Designing a nanobody against a bacterial CHRD domain-containing protein

Our target is a bacterial CHRD domain-containing protein, possibly just one domain of it: MPRAPHTLEEVMSRRLRIVALSAAAAGATGLIALPNALAADGGRPITVEMTGAAERPGPGDPDGSGTASFRINPGQGRVCYTLTVQNIAPATAAHVHRAPTTLAGPVVIPLDPPTSGTSSGCADVTRALAKELIQSPGDFYINVHNAPFPPGAVRAQLG

Our starting nanobody, numbered sequentially along its chain, is: QVQLVESGGGLVQAGGSLRLSCAASGFTFNNIVMRWYRQAPGKEREWVAAIDVASGDTYYADSVKGRFTISRDNAKNTVYLQMNSLKPEDTAVYYCNVLKLIGPYEALEYWGQGTQVTVSA

This is the structural model for those sequences.
């Protein structure tokens, strides 16, 4: 039974916006992403849409879809994420893999699977890998596995 | 050598039932996910159902839930698809598909030749 979410979700959620601020003209958008200095160093965002058609060897689940949002901090070697999936059997695993669009490749980052439809958390990685994800996102993909699709139900390249 | 042989297709009236069989040979019946797909004329091949043959756990596409049941007979290395309450939209060639797991996230994939199901109004 996977059991890691509380700490990871807390890192993902609301703390990011508490100290935030910069404003264009109009009123302070308190949602200003600023300003917590830790939040300012919180990484580069990547958001991708996952499909079954993208899986290799494929296709994965033609009914399935999802969104993967990442914040990648190469200075700290940290990757934070939110995964949301729809219309797939319960997820059993989720990963970032290394491969170009046409191939499958090895796991480089294990993630908490979105078994109930959503997961979030942060992973510690080497600074080199975090830098590589930002510099060459097309060499990596996110995917979500489940029992009817062990190689992967839905997938997206990070770039 | 892996062989998958489907049988049980045919012509049936809407509301009727058919039972498809897929007999598998050429591999050990463990670490296997057996699946059914279908392809209607002019459409892409779509997944219908899956069974993990070791655990017996089953999975279905939304379009067939409650009407179709996948099951297994491990002694015969055979998987079945019981199709009830058939609709004209179920008309397709039905394919047996096997994933033989060779790692936690890697599999070899095999396809049968297909069996025609035609549901008349």
């Amino acid at each position: 039974m996977p059991r890691a979410p509380h700490t990871l979700e807390e890192v993902m959620s609301r703390r990011l916006r508490i100290v935030a601020l910069s404003a264009a003209a109009a009123g302070a958008t308190g949602l200003i992403a600023l300003p917590n200095a830790l939040a300012a160093d919180g990484g580069r965002p990547i958001t991708v849409e996952m499909t079954g058609a993208a899986e290799r060897p494929g296709p994965g689940d033609p009914d399935g879809s999802g969104t993967a949002s990442f914040r990648i901090n190469p200075g700290q070697g940290r990757v934070c994420y939110t995964l949301t999936v729809q219309n797939i059997a319960p997820a059993t695993a989720a990963h970032v893999h290394r491969a170009p669009t046409t191939l499958a490749g090895p796991v480089v980052i294990p993630l908490d699977p979105p078994t109930s439809g959503t997961s979030s958390g942060c992973a510690d990685v080497t600074r080199a890998l975090a830098k590589e994800l930002i510099q060459s996102p097309g060499d990596f993909y996110i995917n979500v596995h489940n029992a009817p699709f062990p190689p992967g139900a839905v997938r997206a390249q990070l770039g | 050598q892996v062989q998958l042989v489907e049988s049980g297709g045919g012509l049936v009236q809407a509301g009727g039932s058919l039972r498809l069989s897929c007999a598998a040979s050429g591999f050990t019946f463990n670490n296997i996910v057996m699946r059914w797909y279908r392809q209607a004329p002019g459409k892409e091949r779509e997944w219908v159902a899956a069974i993990d043959v070791a655990s017996g756990d089953t999975y279905y596409a939304d379009s067939v839930k409650g009407r179709f049941t996948i099951s297994r007979d491990n002694a015969k290395n055979t998987v079945y698809l019981q199709m009830n309450s058939l609709k004209p939209e179920d008309t397709a060639v039905y394919y047996c598909n096997v994933l033989k797991l060779i790692g936690p996230y890697e599999a070899l994939e095999y396809w049968g030749q297909g069996t025609q199901v035609t549901v008349s109004a």

Every structure and every effect on binding you will hear about is a computer prediction, not a measurement.

We begin with R35Q/L99D. The binder's R35, in CDR1, hydrogen-bonds to the backbone of target P148, and its L99, in CDR3, rests against target P150. Computed binding drops sharply, and the model cannot place the binder reliably. Glutamine may be too short for that bond, and aspartate is a poor partner for a proline ring, but we cannot separate the two effects.

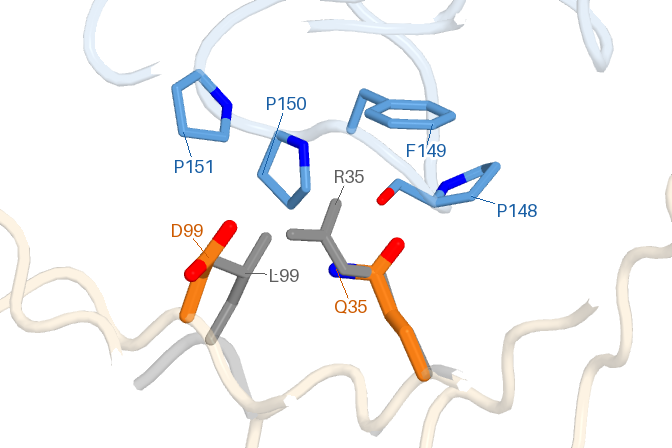
R35Q/L99D laid onto the earlier pose near target P148 to P151, with old side chains gray, new ones orange and target residues blue. These views use one predicted model apiece and draw its polar contacts as dashes; the text goes by what most predictions agree on, which may be fewer bonds.

Next comes Y59A/A107L. The binder's Y59, in CDR2, lies against target A89, A147 and P148, while its A107, in CDR3, only grazes target P57 and P151. This is a large predicted loss, with no dependable pose. Removing the tyrosine ring probably leaves a gap, although the bulkier leucine could also contribute.

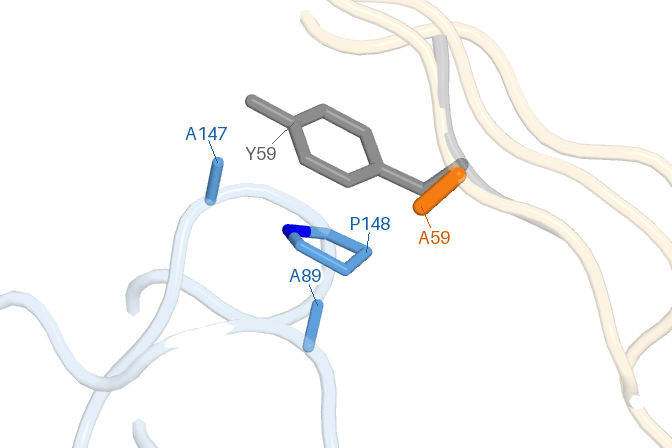
Y59A laid onto the earlier pose, beside target A89, A147 and P148.

Now take G103R, at a CDR3 glycine with no lasting contact with the target. The design is more likely to bind, by the model, and becomes the current lead. The arginine finds no regular partner either, so contacts don't explain the gain. Perhaps replacing a flexible glycine steadies the loop.

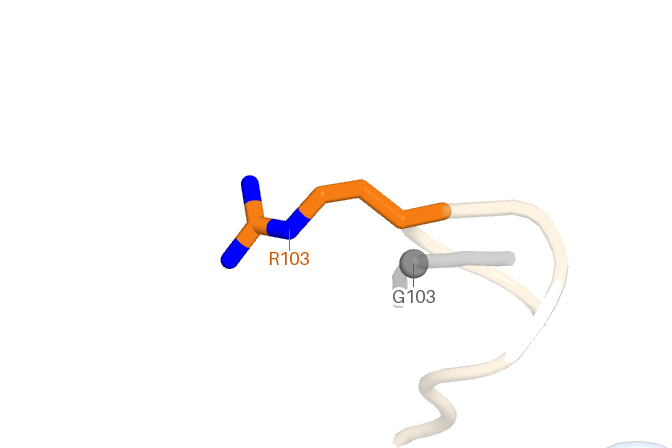
G103R, with no target residue close enough to draw.

On that background we try Y59H, changing only the tyrosine that covers target A89, A147 and P148. Computed binding goes down steeply, and no convincing complex forms. Histidine keeps a ring, but a smaller and more polar one, which presumably covers this nonpolar patch poorly.

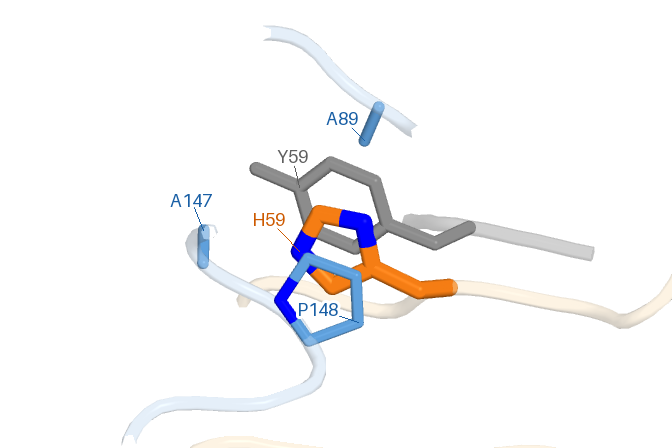
Y59H beside target A89, A147 and P148.

E109D shortens a CDR3 glutamate that just brushes target P57. Here we get a predicted gain, and the current lead now carries G103R/E109D. The aspartate keeps the same charge and the same faint touch on P57, so the contacts offer no clear reason.

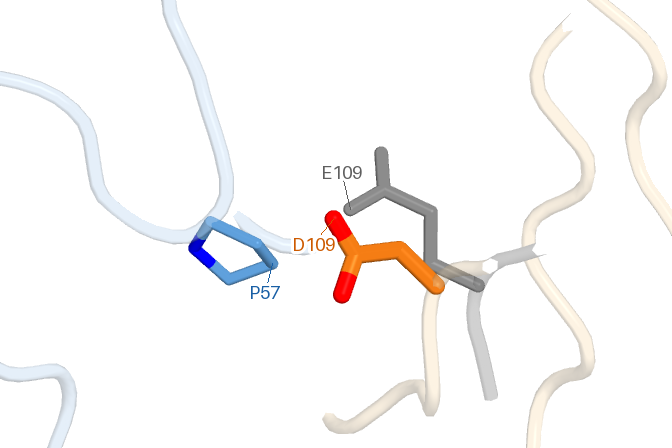
E109D beside target P57.

Staying in CDR3, P104T replaces a proline that has no consistent contact with the target. By the model, the design is far less likely to bind, and its placement becomes uncertain. With no contact to lose, I suspect loop shape: threonine branches right next to the backbone and may not suit this turn.

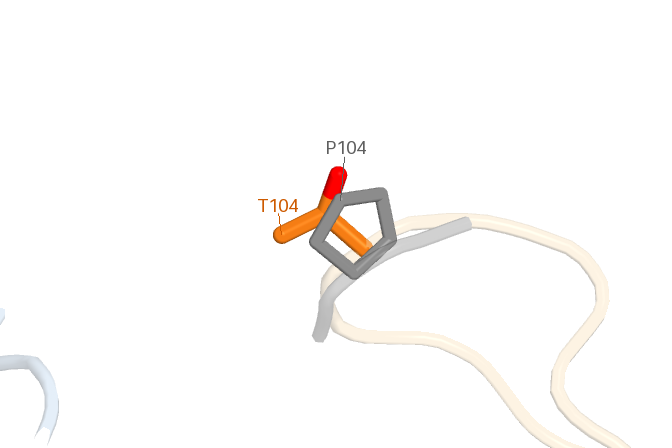
P104T, with no target residue near enough to show.

Consider R35T/Y59D. In the current lead, R35 only skims target P148 and F149, while Y59 still sits on target A89, A147 and P148. The predicted loss is large, and the model settles on no trustworthy pose. Putting a small charged group on that nonpolar patch is a likely cause, though shortening R35 may add to it.

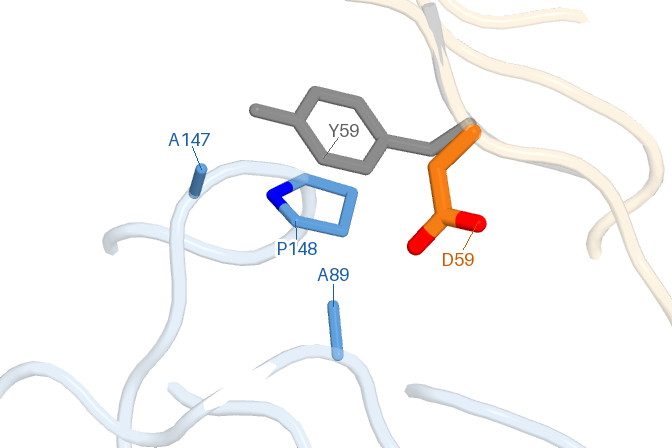
Y59D laid onto the earlier pose, next to target A89, A147 and P148.

With Y105H/A107L we return to CDR3. The binder's Y105 leans on target A93, H95 and H145, and its A107 lightly touches target P151. Computed binding falls a long way, leaving no reliable pose. Histidine may offer too little surface, or leucine may crowd the loop. Both designs containing A107L have fared badly, but neither tests it alone.

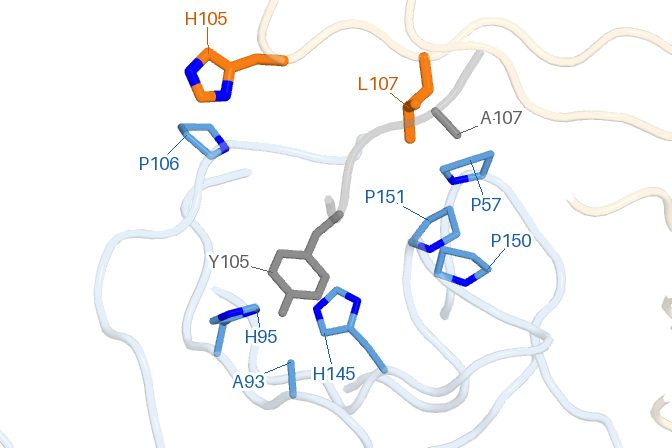
Y105H/A107L laid onto the earlier pose, among target residues including P57, A93, H95, H145 and P151.

Y105L changes that same tyrosine, the one on target A93, H95 and H145, by itself. The model makes this design much less likely to bind. Leucine still reaches the histidines but loses A93, the binder shifts, and its V33 comes off target P150. I infer that being hydrophobic is not enough here, and that the histidines prefer a broad, flat partner.

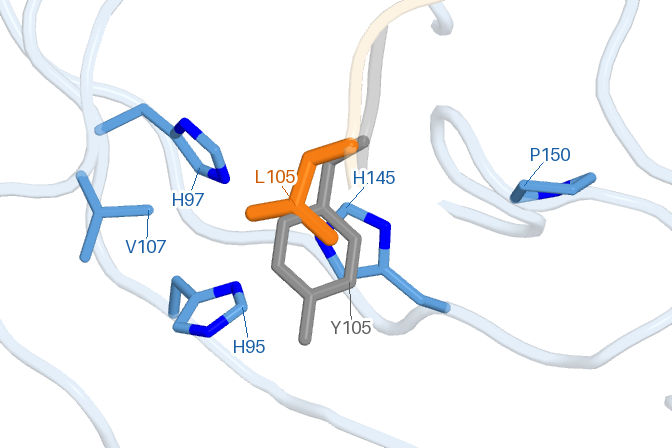
Y105L with the old binder laid onto the new pose, showing target H95, H97, V107, H145 and P150.

Then we have L108D, at a CDR3 leucine that makes no sustained contact with the target. Computed binding goes down. The aspartate makes none either, but the pose moves: the binder's D109 settles against target P57, while its V33 and L101 leave target P150. The effect looks indirect, perhaps a change in how this particular loop sits.

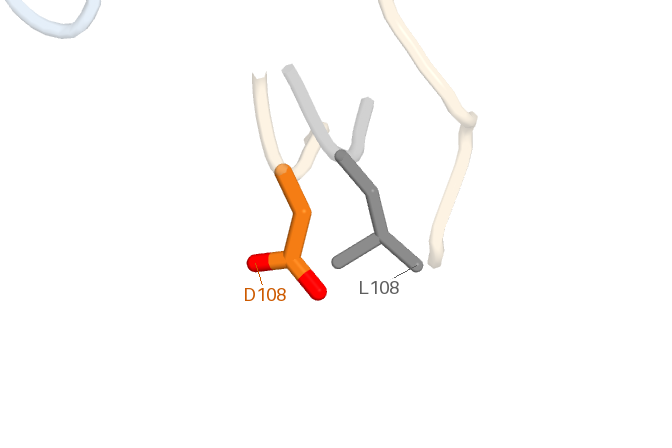
L108D with the old binder laid onto the new pose and no target residue in drawing range.

P104T/E106D alters two CDR3 residues, neither in regular contact with the target. We see a large predicted loss and no credible docking. P104T did much the same alone, so the threonine is probably sufficient, and all we learn about E106D is that it does not rescue it.

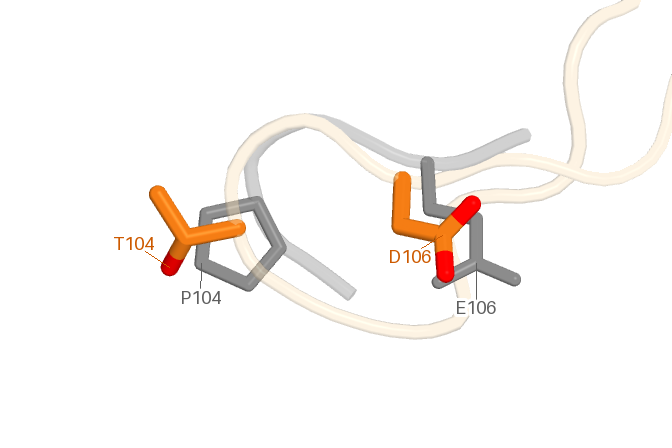
P104T/E106D, with no target residue close enough to appear.

Now for D57S/Y105W. The binder's D57, in CDR2, has no steady partner on the target, and Y105 lies on target A93, H95 and H145. Computed binding goes up, and both mutations join the current lead. The tryptophan meets target H95, V107 and H145, the serine stays out of contact, and the binder's V33 leaves target P150. A wider ring against the histidines is a plausible reason, although this design cannot divide the credit.

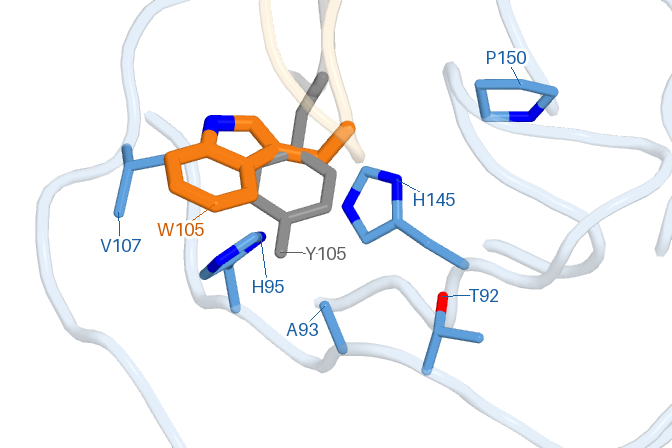
Y105W among target T92, A93, H95, V107, H145 and P150.

We turn to P104S/L108D. The binder's P104 now grazes target P150, while L108 remains out of contact. The result is a predicted gain, so we carry both forward in the current lead. Serine grazes P150 as proline did, and aspartate gains no partner, so contacts don't account for it. Notice that L108D was a predicted loss earlier. Its effect may depend on the surrounding loop, or the serine may outweigh it.

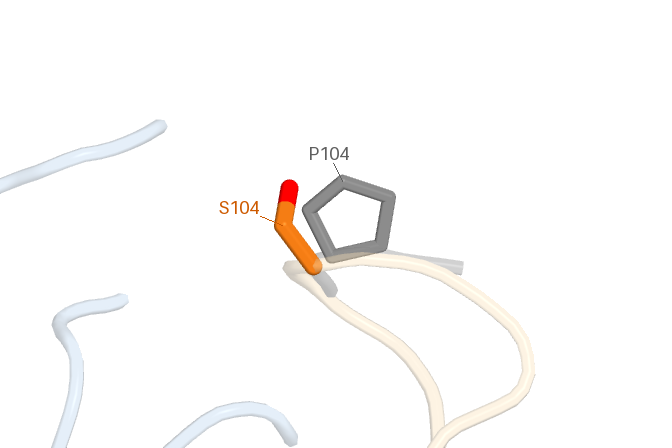
P104S, with no target residue close enough to draw.

Y59K takes us back to the CDR2 tyrosine on target A89, A147 and P148. This design is far less likely to bind, by the model, which finds no secure position for it. Lysine is long, but it is flexible and charged, and probably cannot stand in for a flat ring.

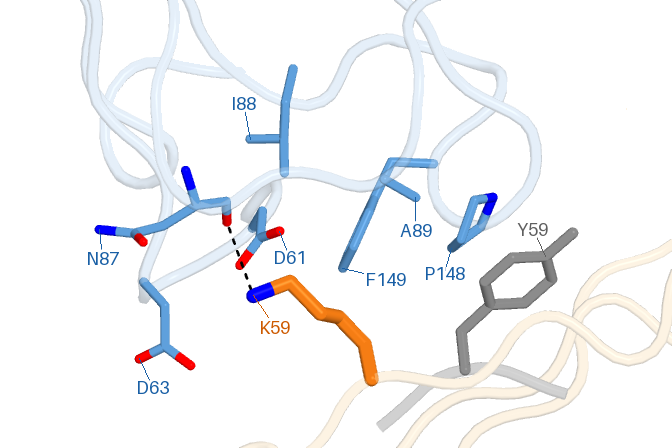
Y59K with target residues including D61, D63, A89, P148 and F149.

In L99K/W105S, the binder's L99 starts out against target P150 and P151, and its W105 against target H95 and H145. Computed binding plunges, and no pose can be trusted. One mutation brings a charge to the prolines and the other takes the ring from the histidines, so either could be responsible.

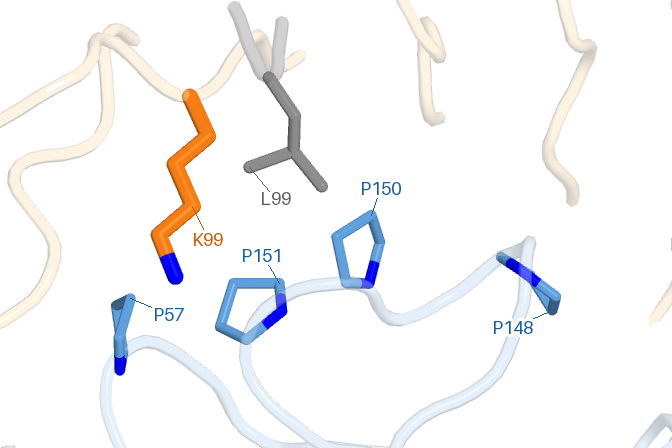
L99K laid onto the earlier pose, near target P57, P148, P150 and P151.

S104I replaces the CDR3 serine that lightly touches target P150. That gives a large predicted loss, with the binder's position left in doubt. Isoleucine, like threonine, branches beside the backbone, whereas proline and serine lack that kind of fork. The pattern suggests that this turn tolerates such branching poorly, whether the side chain is polar or not.

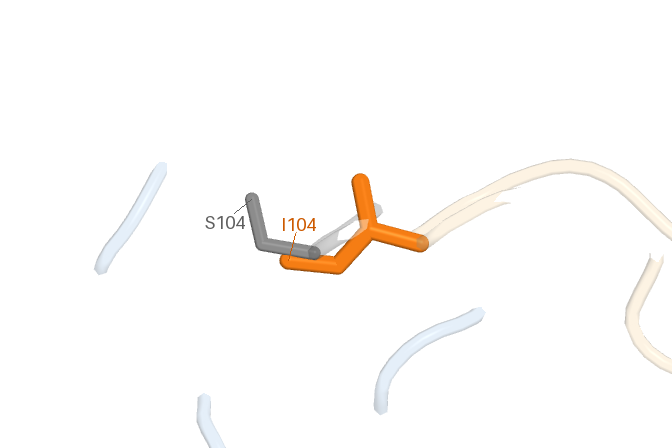
S104I, with no target residue near enough to show.

Y59L puts leucine in place of the tyrosine covering target A89, A147 and P148. Computed binding goes down heavily, again without a dependable pose. Since an uncharged, hydrophobic replacement also falls short, the patch probably needs tyrosine's size and flat shape.

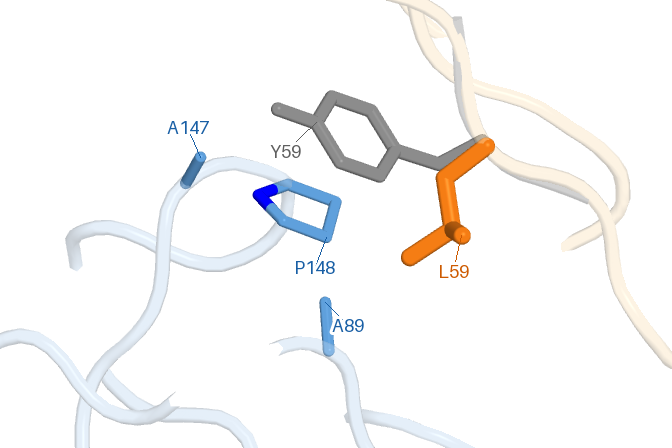
Y59L laid onto the earlier pose, beside target A89, A147 and P148.

W105Y exchanges the tryptophan on target H95 and H145 for the original tyrosine. By the model, binding becomes much less likely. Tyrosine touches target A93, H95 and H145 as it once did, but the pose shifts and the binder's R35 loses its hydrogen bond to the backbone of target P148. Tyrosine served in earlier leads, so the remodelled loop may have come to rely on the larger ring.

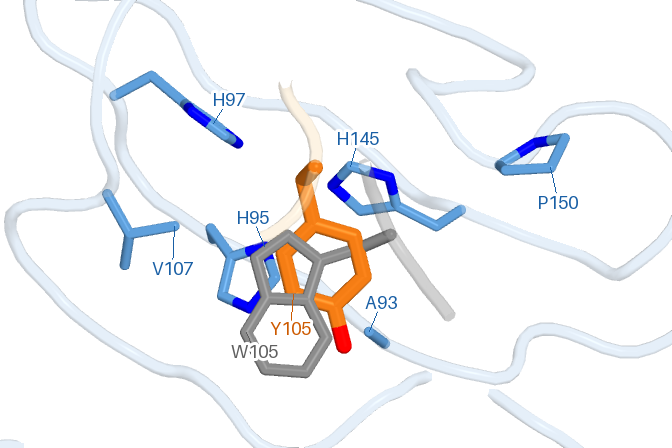
W105Y among target A93, H95, H97, V107, H145 and P150.

Our best design overall is therefore the one carrying D57S/G103R/P104S/Y105W/L108D/E109D. It is far more likely to bind than the starting nanobody, by the model, and its interface is predicted with confidence. Here is its sequence: QVQLVESGGGLVQAGGSLRLSCAASGFTFNNIVMRWYRQAPGKEREWVAAIDVASGSTYYADSVKGRFTISRDNAKNTVYLQMNSLKPEDTAVYYCNVLKLIRSWEADDYWGQGTQVTVSA

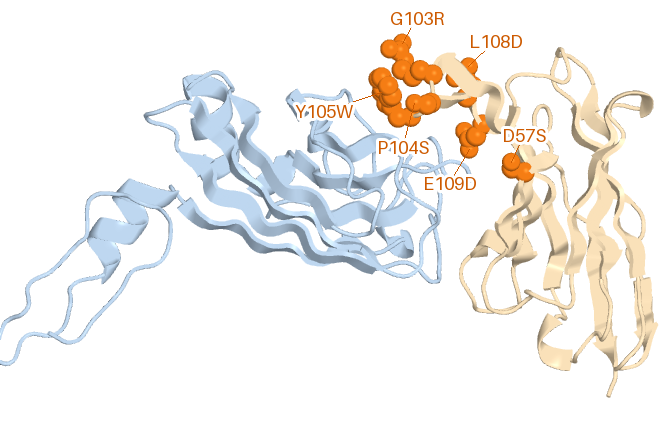
The whole final complex, with the target pale blue, the binder pale orange and the side chains that differ from the start as orange spheres.

So what does this target want from a binder? The predictions favor close packing around its proline-rich loop from A147 to P151. The binder's Y59 covers target A89, A147 and P148, its A50 meets P148, its L99 lies on P150 and P151, and its L101 on P150, while its R35 hydrogen-bonds to the backbone of P148. Keep tyrosine at 59, since every replacement tried brought a large predicted loss. Arginine at 35 and leucine at 99 also look worth keeping, though they were only changed alongside other residues.

Against target H95 and H145, the predictions favor a large aromatic side chain at binder position 105, with tryptophan clearly preferred in the final loop. Elsewhere, the binder's framework W47 rests on target P62 and F149, its Y37 packs against target P59 and hydrogen-bonds to that backbone, and its D109 lies on target P57. Its D62 makes a backbone hydrogen bond with target D63, despite their like charges. Those framework contacts were never tested by mutation.

The predictions also favor attention to CDR3 residues that hardly meet the target: arginine at 103, aspartate at 109, and serine at 104 together with aspartate at 108. They argue against threonine or isoleucine at 104, against small or charged replacements for the main packing residues, and against assuming that a mutation will behave the same way once its neighbors have changed.